User: The target is a histidine phosphatase family protein from Aureibaculum: MKKYLIAILLFSITVTAFSQKEKTTYYLIRHAEKVKTDATDKNPELNKIGKERAKSWKNIFDELKIDAIYSTDYHRTLQTVAPIAKSKKLTVQKYHPNNLDVDQFLKDTKGKAILIVGHSNTIPSFANKLIGNGEYLNIDETDNDNLYLVTIEGDLIEHVMIDVE

The starting minibinder is: MKERRITVHYPYDGSKAEIESSSVVQEVKKVVKAIPKELKKKDGDDTKVSVTVITKSGKEFPMKLN

This is the structural model for those sequences.
């Protein structure tokens, strides 16, 4: 009896160890097109093109598993992911790029599929920090349709950038 | 008719077989299935969508759409 319990326990431990290689997936995007008619507005909303792009992002991410959504606290970033958050029934979690503990973030998000929205100068930097030694440059101010994809599986960190014309 | 191009910027060099077997490219395939559907919904069913992988050294190869 004890021999079979020990064998069952060892088998269970082995199976669990083989299944612990969880994949973490990060999708990172810049906010969609913003209103530009008032240069003094530091928190502009999405324009008409930007609202259509938010719908396009929703239709894309509806096809993907998303466990959490992180956004900076700006109208344009929150509005970019609002349709997705509603569709997924997720509360958008707010973050500050300059006050983010990346090691804790990696721990909190391990094994999950995460959508991150931010800005032309902070999204490449965020991706680089998730990678550890990434070299992505700032996004061109005219470019609102790039998707950064970072995957972590054990010690293996992989990434691509997808450009839709 | 609209033509749309999706470019996958892969940050390393390698054979097509090596790149296609990577974990990140498996996630890319999920995105590539979703993006062409959205582009055809937005631009019309006759929209042509092509997907190209570009490696670090600039080598290009097509990725098949499903």
């Amino acid at each position: 009896m004890k021999k079979y319990l020990i064998a069952i326990l060892l088998f269970s431990i082995t199976v669990t160890a083989f299944s612990q290689k969880e994949k973490t997936t990060y999708y990172l995007i810049r906010h969609a097109e913003k209103v530009k008619t008032d240069a003094t507005d530091k928190n502009p909303e999405l324009n008409k093109i930007g609202k259509e792009r938010a719908k396009s992002w929703k239709n894309i991410f509806d096809e993907l598993k998303i466990d959490a959504i992180y956004s900076t606290d700006y109208h344009r970033t929150l509005q970019t992911v609002a349709p997705i958050a509603k569709s997924k029934k997720l509360t958008v979690q707010k973050y500050h790029p300059n006050n983010l503990d990346v090691d804790q973030f990696l721990k909190d998000t391990k094994g999950k599929a995460i959508l991150i929205v931010g800005h032309s100068n902070t999204i490449p930097s965020f991706a680089n920090k998730l990678i550890g030694n990434g070299e992505y440059l700032n996004i061109d101010e005219t470019d609102n349709d790039n998707l950064y994809l970072v995957t972590i599986e054990g010690d293996l960190i992989e990434h691509v950038m997808i450009d839709v014309e | 008719m609209k033509e749309r191009r999706i470019t996958v910027h892969y940050p390393y060099d390698g054979s097509k077989a090596e790149i296609e077997s990577s974990s990140v490219v498996q996630e890319v395939k999920k995105v590539v299935k979703a993006i062409p559907k959205e582009l055809k919904k937005k631009d019309g069913d006759d929209t042509k969508v092509s997907v190209t992988v570009i490696t670090k050294s600039g080598k290009e190869f097509p990725m098949k759409l499903n």

Where do they meet?

Reply: A binder strand pairs with target M161, D163 and E165. A binder helix covers the target's hydrophobic L149, V160 and I162 and reaches its helix around I60. All structures and binding changes here are computed, with no measurement to confirm them.

User: Strand residue R5 salt-bridges target E165. On the helix, S23 hydrogen-bonds to target K23, E153 and E158, and K30 grazes target L64. Can the R5K/S23R/K30I mutant out-bind the start, our running best?

Reply: No, it is predicted to fall far short. No reliable pose emerges, so contacts cannot single out a cause.

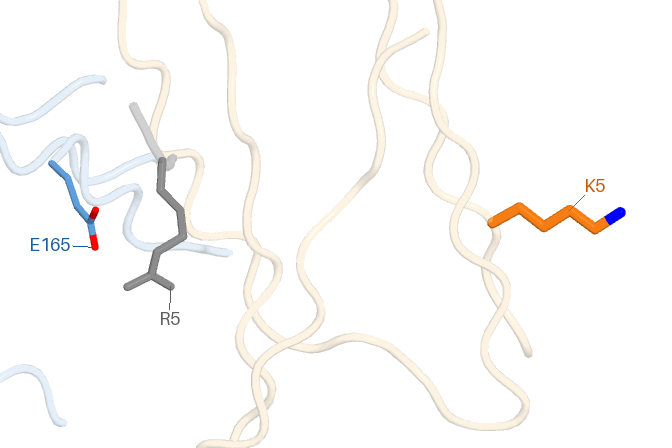
R5K near target E165, overlaid on the earlier pose, with the old side chain gray, the new orange and the target blue. Throughout, dashed lines are the polar contacts of just the one model drawn; some don't hold up in repeat predictions, and the text doesn't count them.

User: Strand residue H9 pairs with target M161. Does H9W, with S23Y and K30S, gain or lose affinity?

Reply: It loses predicted affinity. W9 keeps the pairing, but Y23 trades serine's hydrogen bonds for one to target T25. Its bulk may displace binder E27, whose salt bridge to target K23 disappears.

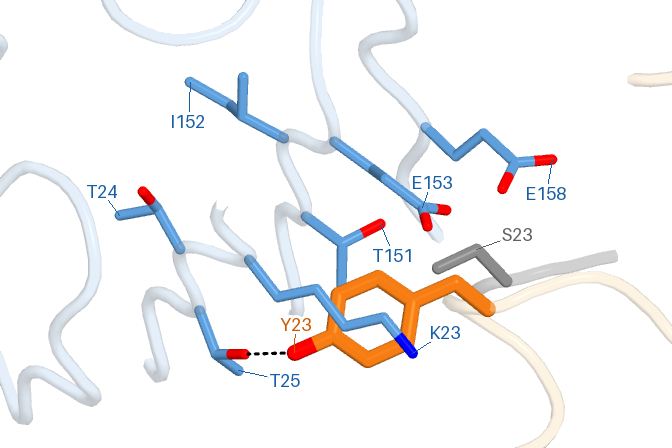
S23Y among target K23, T25, T151 and E153.

User: Strand residue I6 brushes target V164, and helix residue K37 salt-bridges target E63. Should I expect I6K/S23T/K37N to boost binding?

Reply: No, expect a steep decline. T23 keeps most of serine's partners and K6 bonds to target V164, but the K37 bridge goes and binder R4 and R5 lose backbone bonds to target E165. The strand may be fraying.

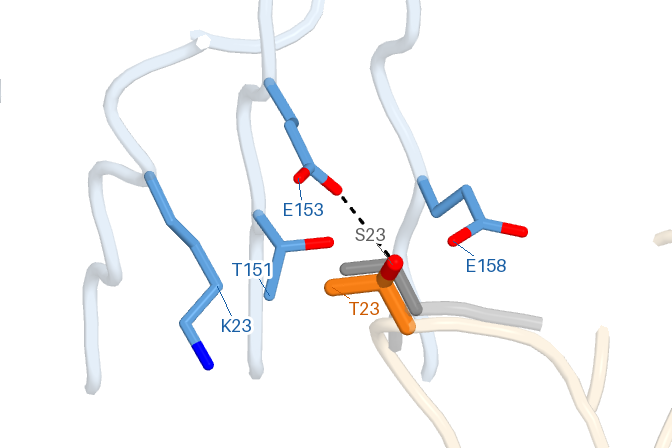
S23T beside target K23, T151, E153 and E158.

User: Loop residue Y12 skims target I157 and H159; helix residue K40 has no steady partner. How would H9K/Y12F/K40L change the interaction?

Reply: It would weaken it greatly in the model. K9 still pairs with target M161, while the helix loses some packing on target T151 and V160. The edited residues' own contacts explain little.

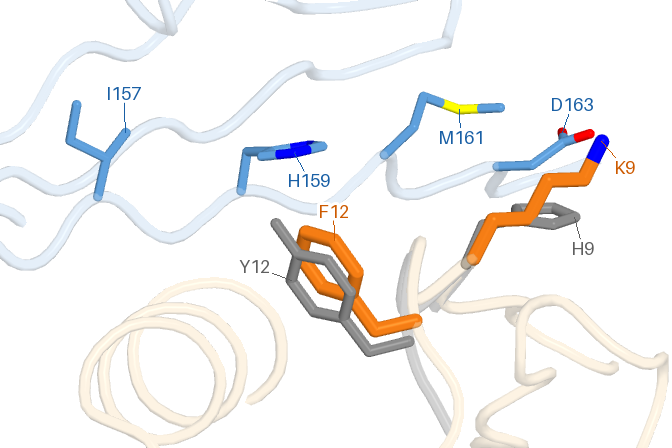
H9K and Y12F near target H159 and M161.

User: Strand residue R4 hydrogen-bonds to the backbone of target E165, and helix residue K42 grazes target S56. Can R4I/Y12F/K42Q out-bind the running best?

Reply: No, it is predicted to fall short. F12 rests on target H159, but I4 cannot replace arginine's bond, and R5 loses its salt bridge. That acidic end of the target probably prefers polar partners.

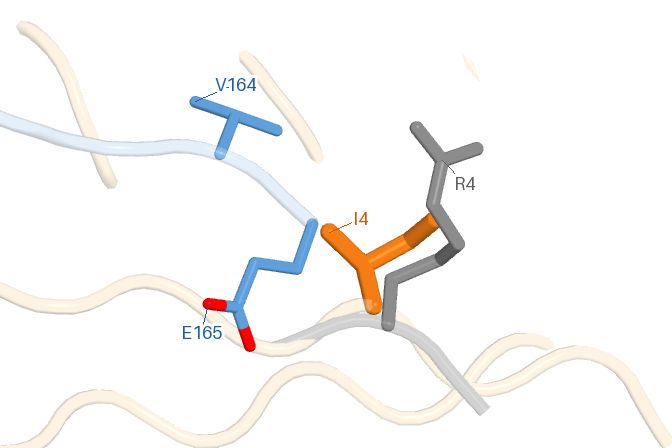
R4I beside target V164 and E165.

User: Strand residue V8 lies against target V160. Does V8I gain or lose affinity?

Reply: Neither; computed affinity is conserved. Isoleucine covers the same residue, so its extra carbon apparently adds little.

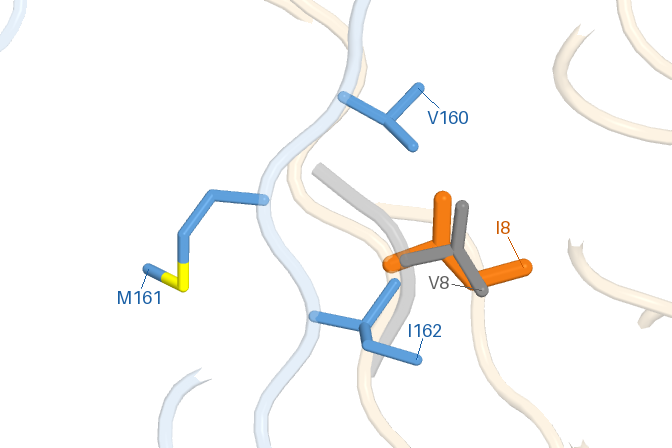
V8I with target V160, M161 and I162.

User: E27 salt-bridges target K23 and leans on target T25, L149 and T151. Should I expect E27D to boost binding?

Reply: No, expect no change. The shorter aspartate gives up the packing but keeps the bridge, suggesting that the packing is dispensable.

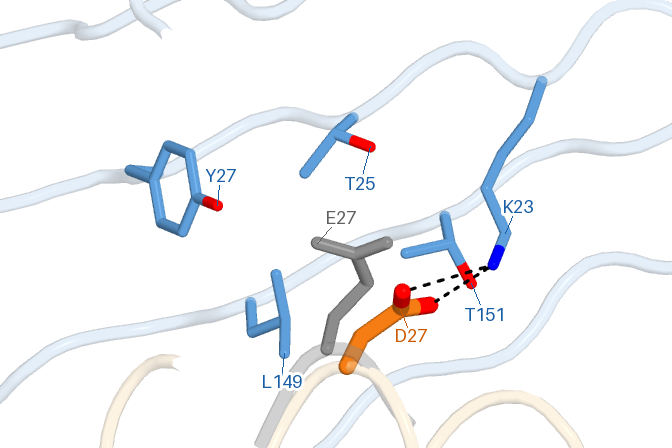
E27D among target K23, T25, L149 and T151.

User: Strand residue Y10 contacts target V160. Helix residue E38 hydrogen-bonds to target S56 and N59. How would R4L/Y10Q/E38F change the interaction?

Reply: It would weaken it sharply, by prediction. Q10 hardly reaches the target, F38 merely rests on target N59, and the side-chain bonds to target E165 vanish. Losing polar links at two sites probably contributes.

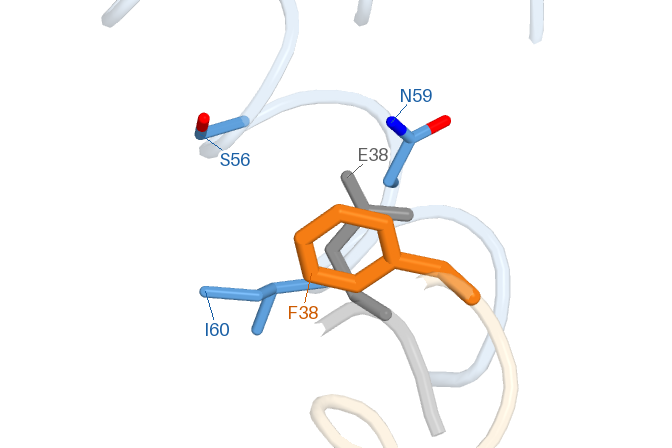
E38F near target S56, N59 and I60, with the old binder overlaid on the new pose.

User: Helix residue V28 presses on target L149, V160 and I162. Can V28A out-bind the running best?

Reply: Yes, the prediction says it can, making it the new running best. Alanine only brushes those residues, but binder V32 now meets target I162. A smaller side chain may let the helix settle more comfortably.

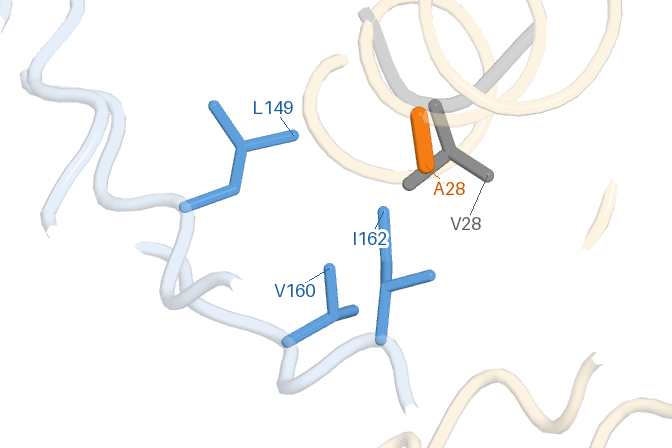
V28A facing target L149, V160 and I162.

User: Loop residue P11 sits on target H159 and V160. Building on V28A, does H9L/P11L/E38L gain or lose affinity?

Reply: It suffers a large predicted loss. L9 keeps the pairing and L11 trades target V160 for Y136. L38 cannot hydrogen-bond to target N59, one plausible cost among three edits.

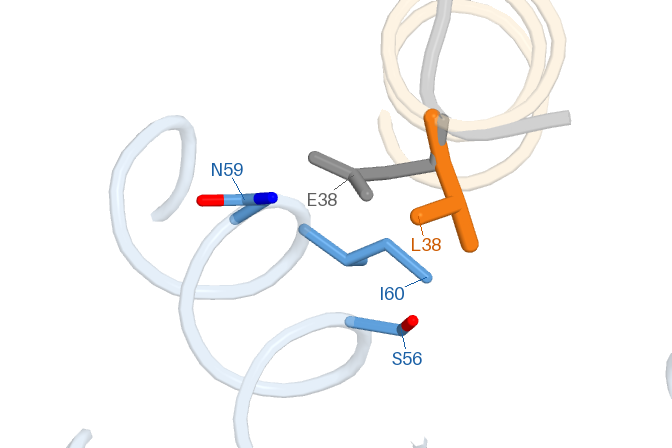
E38L near target S56, N59 and I60.

User: A28 only lightly touches the hydrophobic patch. Should I expect A28F to boost binding?

Reply: No, expect a large decline. The ring reaches target I162, but binder V32 loses its contact there. Phenylalanine probably props the helix out of position.

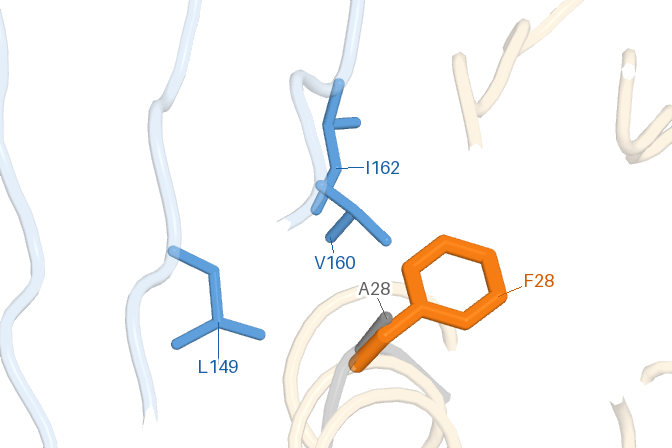
A28F facing target L149, V160 and I162.

User: Take I6 near target V164, P11 on target H159 and V160, and E38 bonded to target N59. How would I6N/P11M/E38L change the interaction?

Reply: It would be much weaker in the model. N6 bonds to the target backbone and M11 reaches target Y136, but L38 loses steady contact and R5 unpairs from target E165. The gains apparently cannot offset those losses.

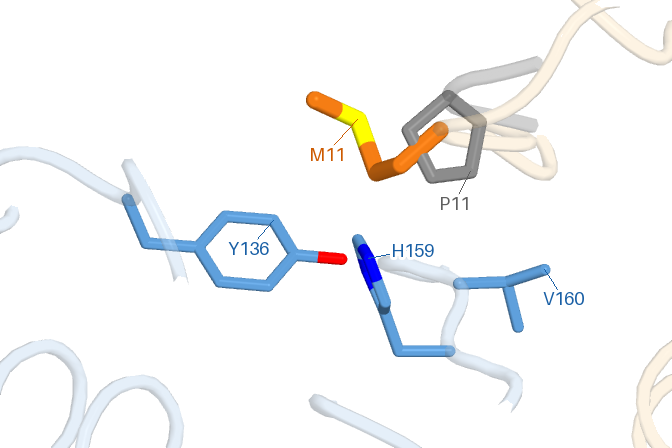
P11M beside target Y136, H159 and V160.

User: Helix residue I35 spans target I60 and V164. Can I35L, with R5I and A28V, out-bind the running best?

Reply: No, it is predicted to trail badly. L35 keeps only target I60, I5 lets go of target E165, and restoring V28 again comes without the V32 contact. Any of these could hurt.

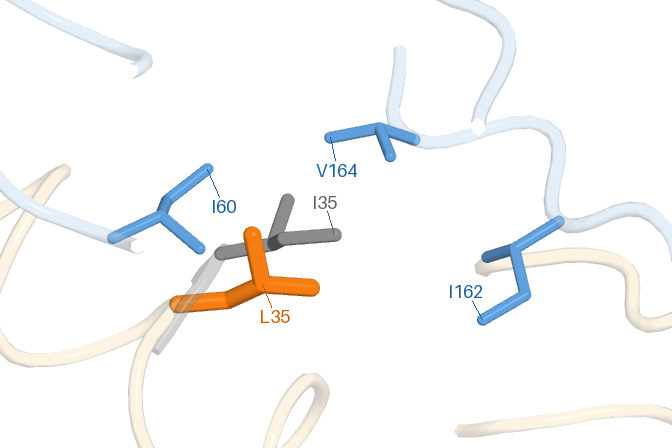
I35L near target I60, I162 and V164.

User: K42 now bonds to target S56 but sits near the like charge of target R53; E27 still bridges target K23. Does P11R/E27Q/K42M gain or lose affinity?

Reply: Neither; predicted affinity holds. R11 contacts target Y136 and H159, Q27 hydrogen-bonds to target K23 and Y27, and M42 disengages. A neutral bond may suffice at position 27, though the edits could offset one another.

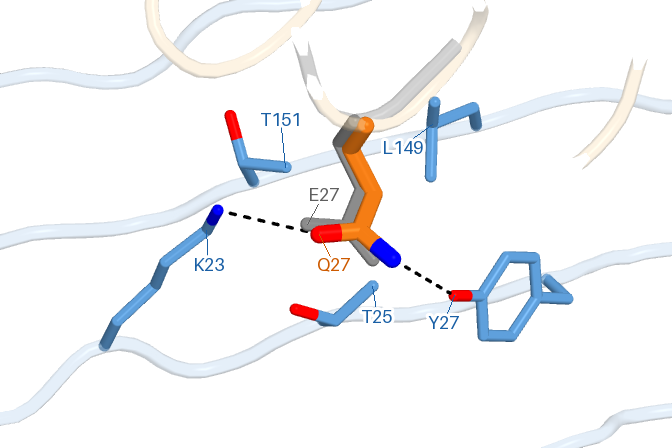
E27Q among target K23, Y27 and L149.

User: Loop residue S22 grazes target E158. Should I expect S22T to boost binding?

Reply: No, expect no change. Threonine stays just as peripheral, so its methyl probably has little to grip.

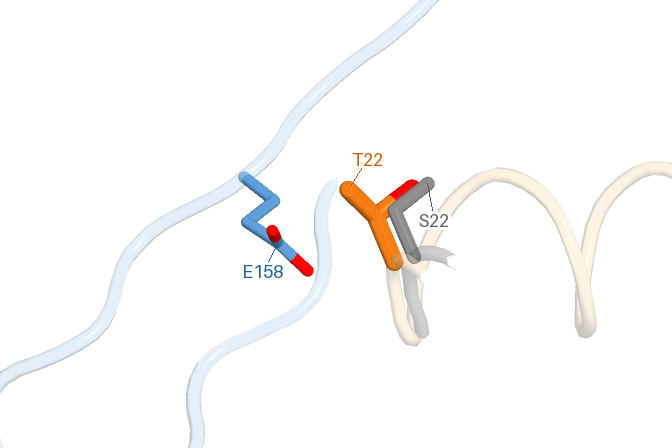
S22T beside target E158.

User: E38 lies against target S56 and N59. How would E38H alone change the interaction?

Reply: It would weaken it, according to the model. Histidine hydrogen-bonds to both, but neighboring L39 loses target V164. Hydrogen bonding alone seems insufficient; glutamate's charge or flexibility may matter.

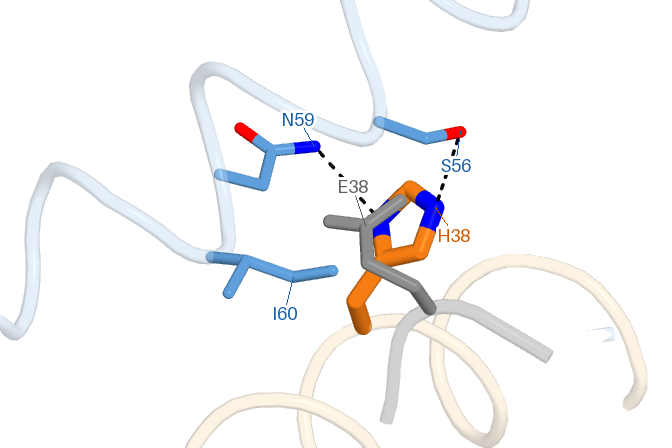
E38H near target S56, N59 and I60.

User: A28 faces target L149, V160 and I162. Can A28Y out-bind the running best?

Reply: No, its predicted binding falls far short. Tyrosine contacts target V160, while binder P11, Y12 and V24 each lose a contact. As with phenylalanine, crowding is the likely reason.

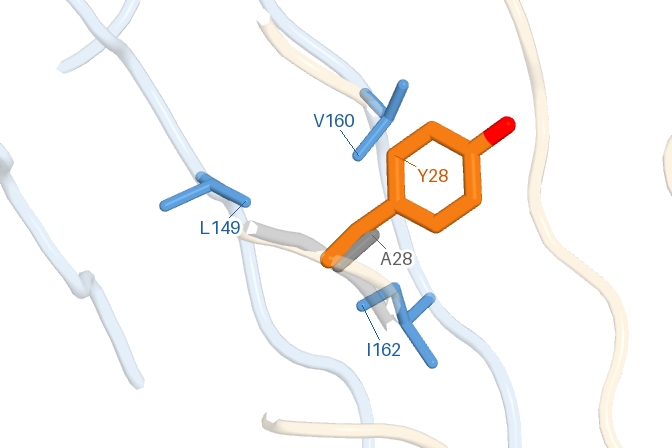
A28Y facing target L149, V160 and I162.

User: Does I35K, replacing the isoleucine against target I60 and V164, gain or lose affinity?

Reply: It loses much of its predicted affinity. Lysine finds no steady partner, the pose shifts, and V32 and E38 lose their packing. This hydrophobic spot probably cannot accommodate a charge.

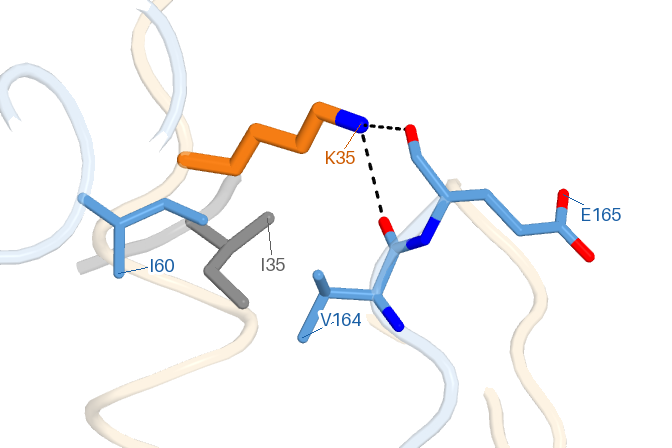
I35K near target I60 and V164, with the old binder overlaid on the new pose.

User: Loop residue D13 has no steady partner. Helix residue V24 nestles among target L149, T151 and E158 to V160, and E27 bridges target K23. Should I expect D13P/V24I/E27D to boost binding?

Reply: Yes, a boost is predicted, and this becomes the running best. I24 packs against the same residues, D27 keeps the bridge, and P13 stays clear of the target. Isoleucine may fit more snugly, or proline may stiffen the loop. E27D alone ties in the starting design, but no edit here can be credited separately.

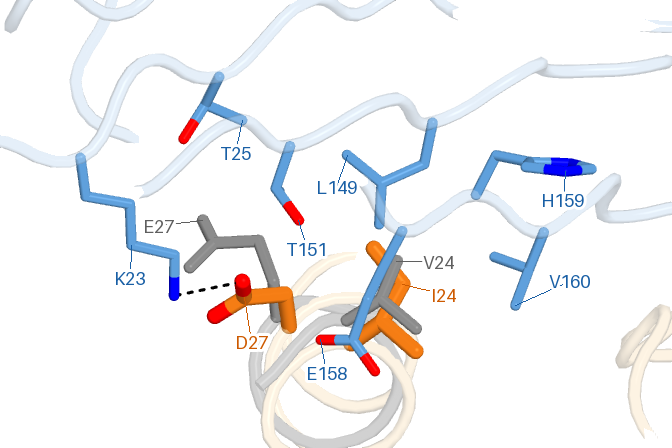
V24I and E27D among target K23, L149, T151 and V160.

User: Which design is best overall?

Reply: The one carrying D13P, V24I, E27D and V28A, predicted to bind far better than the start: MKERRITVHYPYPGSKAEIESSSIVQDAKKVVKAIPKELKKKDGDDTKVSVTVITKSGKEFPMKLN

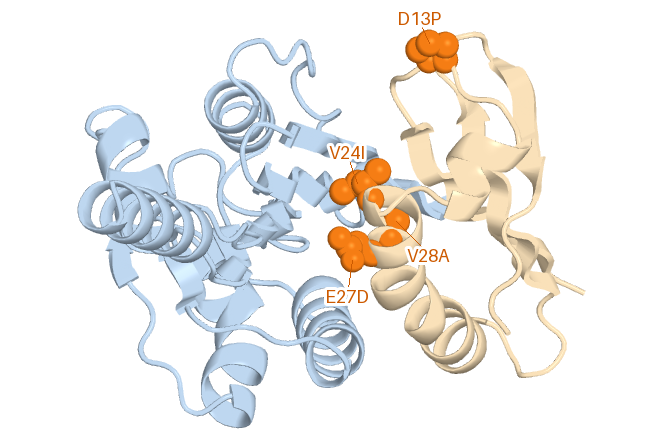
The final complex, with the target pale blue, the binder pale orange and changed side chains as orange spheres.

User: What does this target want from a binder?

Reply: The predictions favor a strand whose positions 5, 7 and 9 pair with target E165, D163 and M161. Arginines at 4 and 5 suit the acidic end, and valine or isoleucine suits 8.

On the helix, they favor branched hydrophobic side chains at 24, 31, 32 and 35, with leucine at 39, covering target L149, V160, I162, I60 and V164. Position 28 does best as alanine. Around that core, they favor an acidic or amide side chain at 27 for target K23, and glutamate at 38 for target S56 and N59.

They disfavor aromatic rings at 28, lysine at 35 and histidine at 38. Hydrophobic replacements at 4, 5 or 38 and bulky ones at 23 also fare poorly, though those appear only alongside other edits.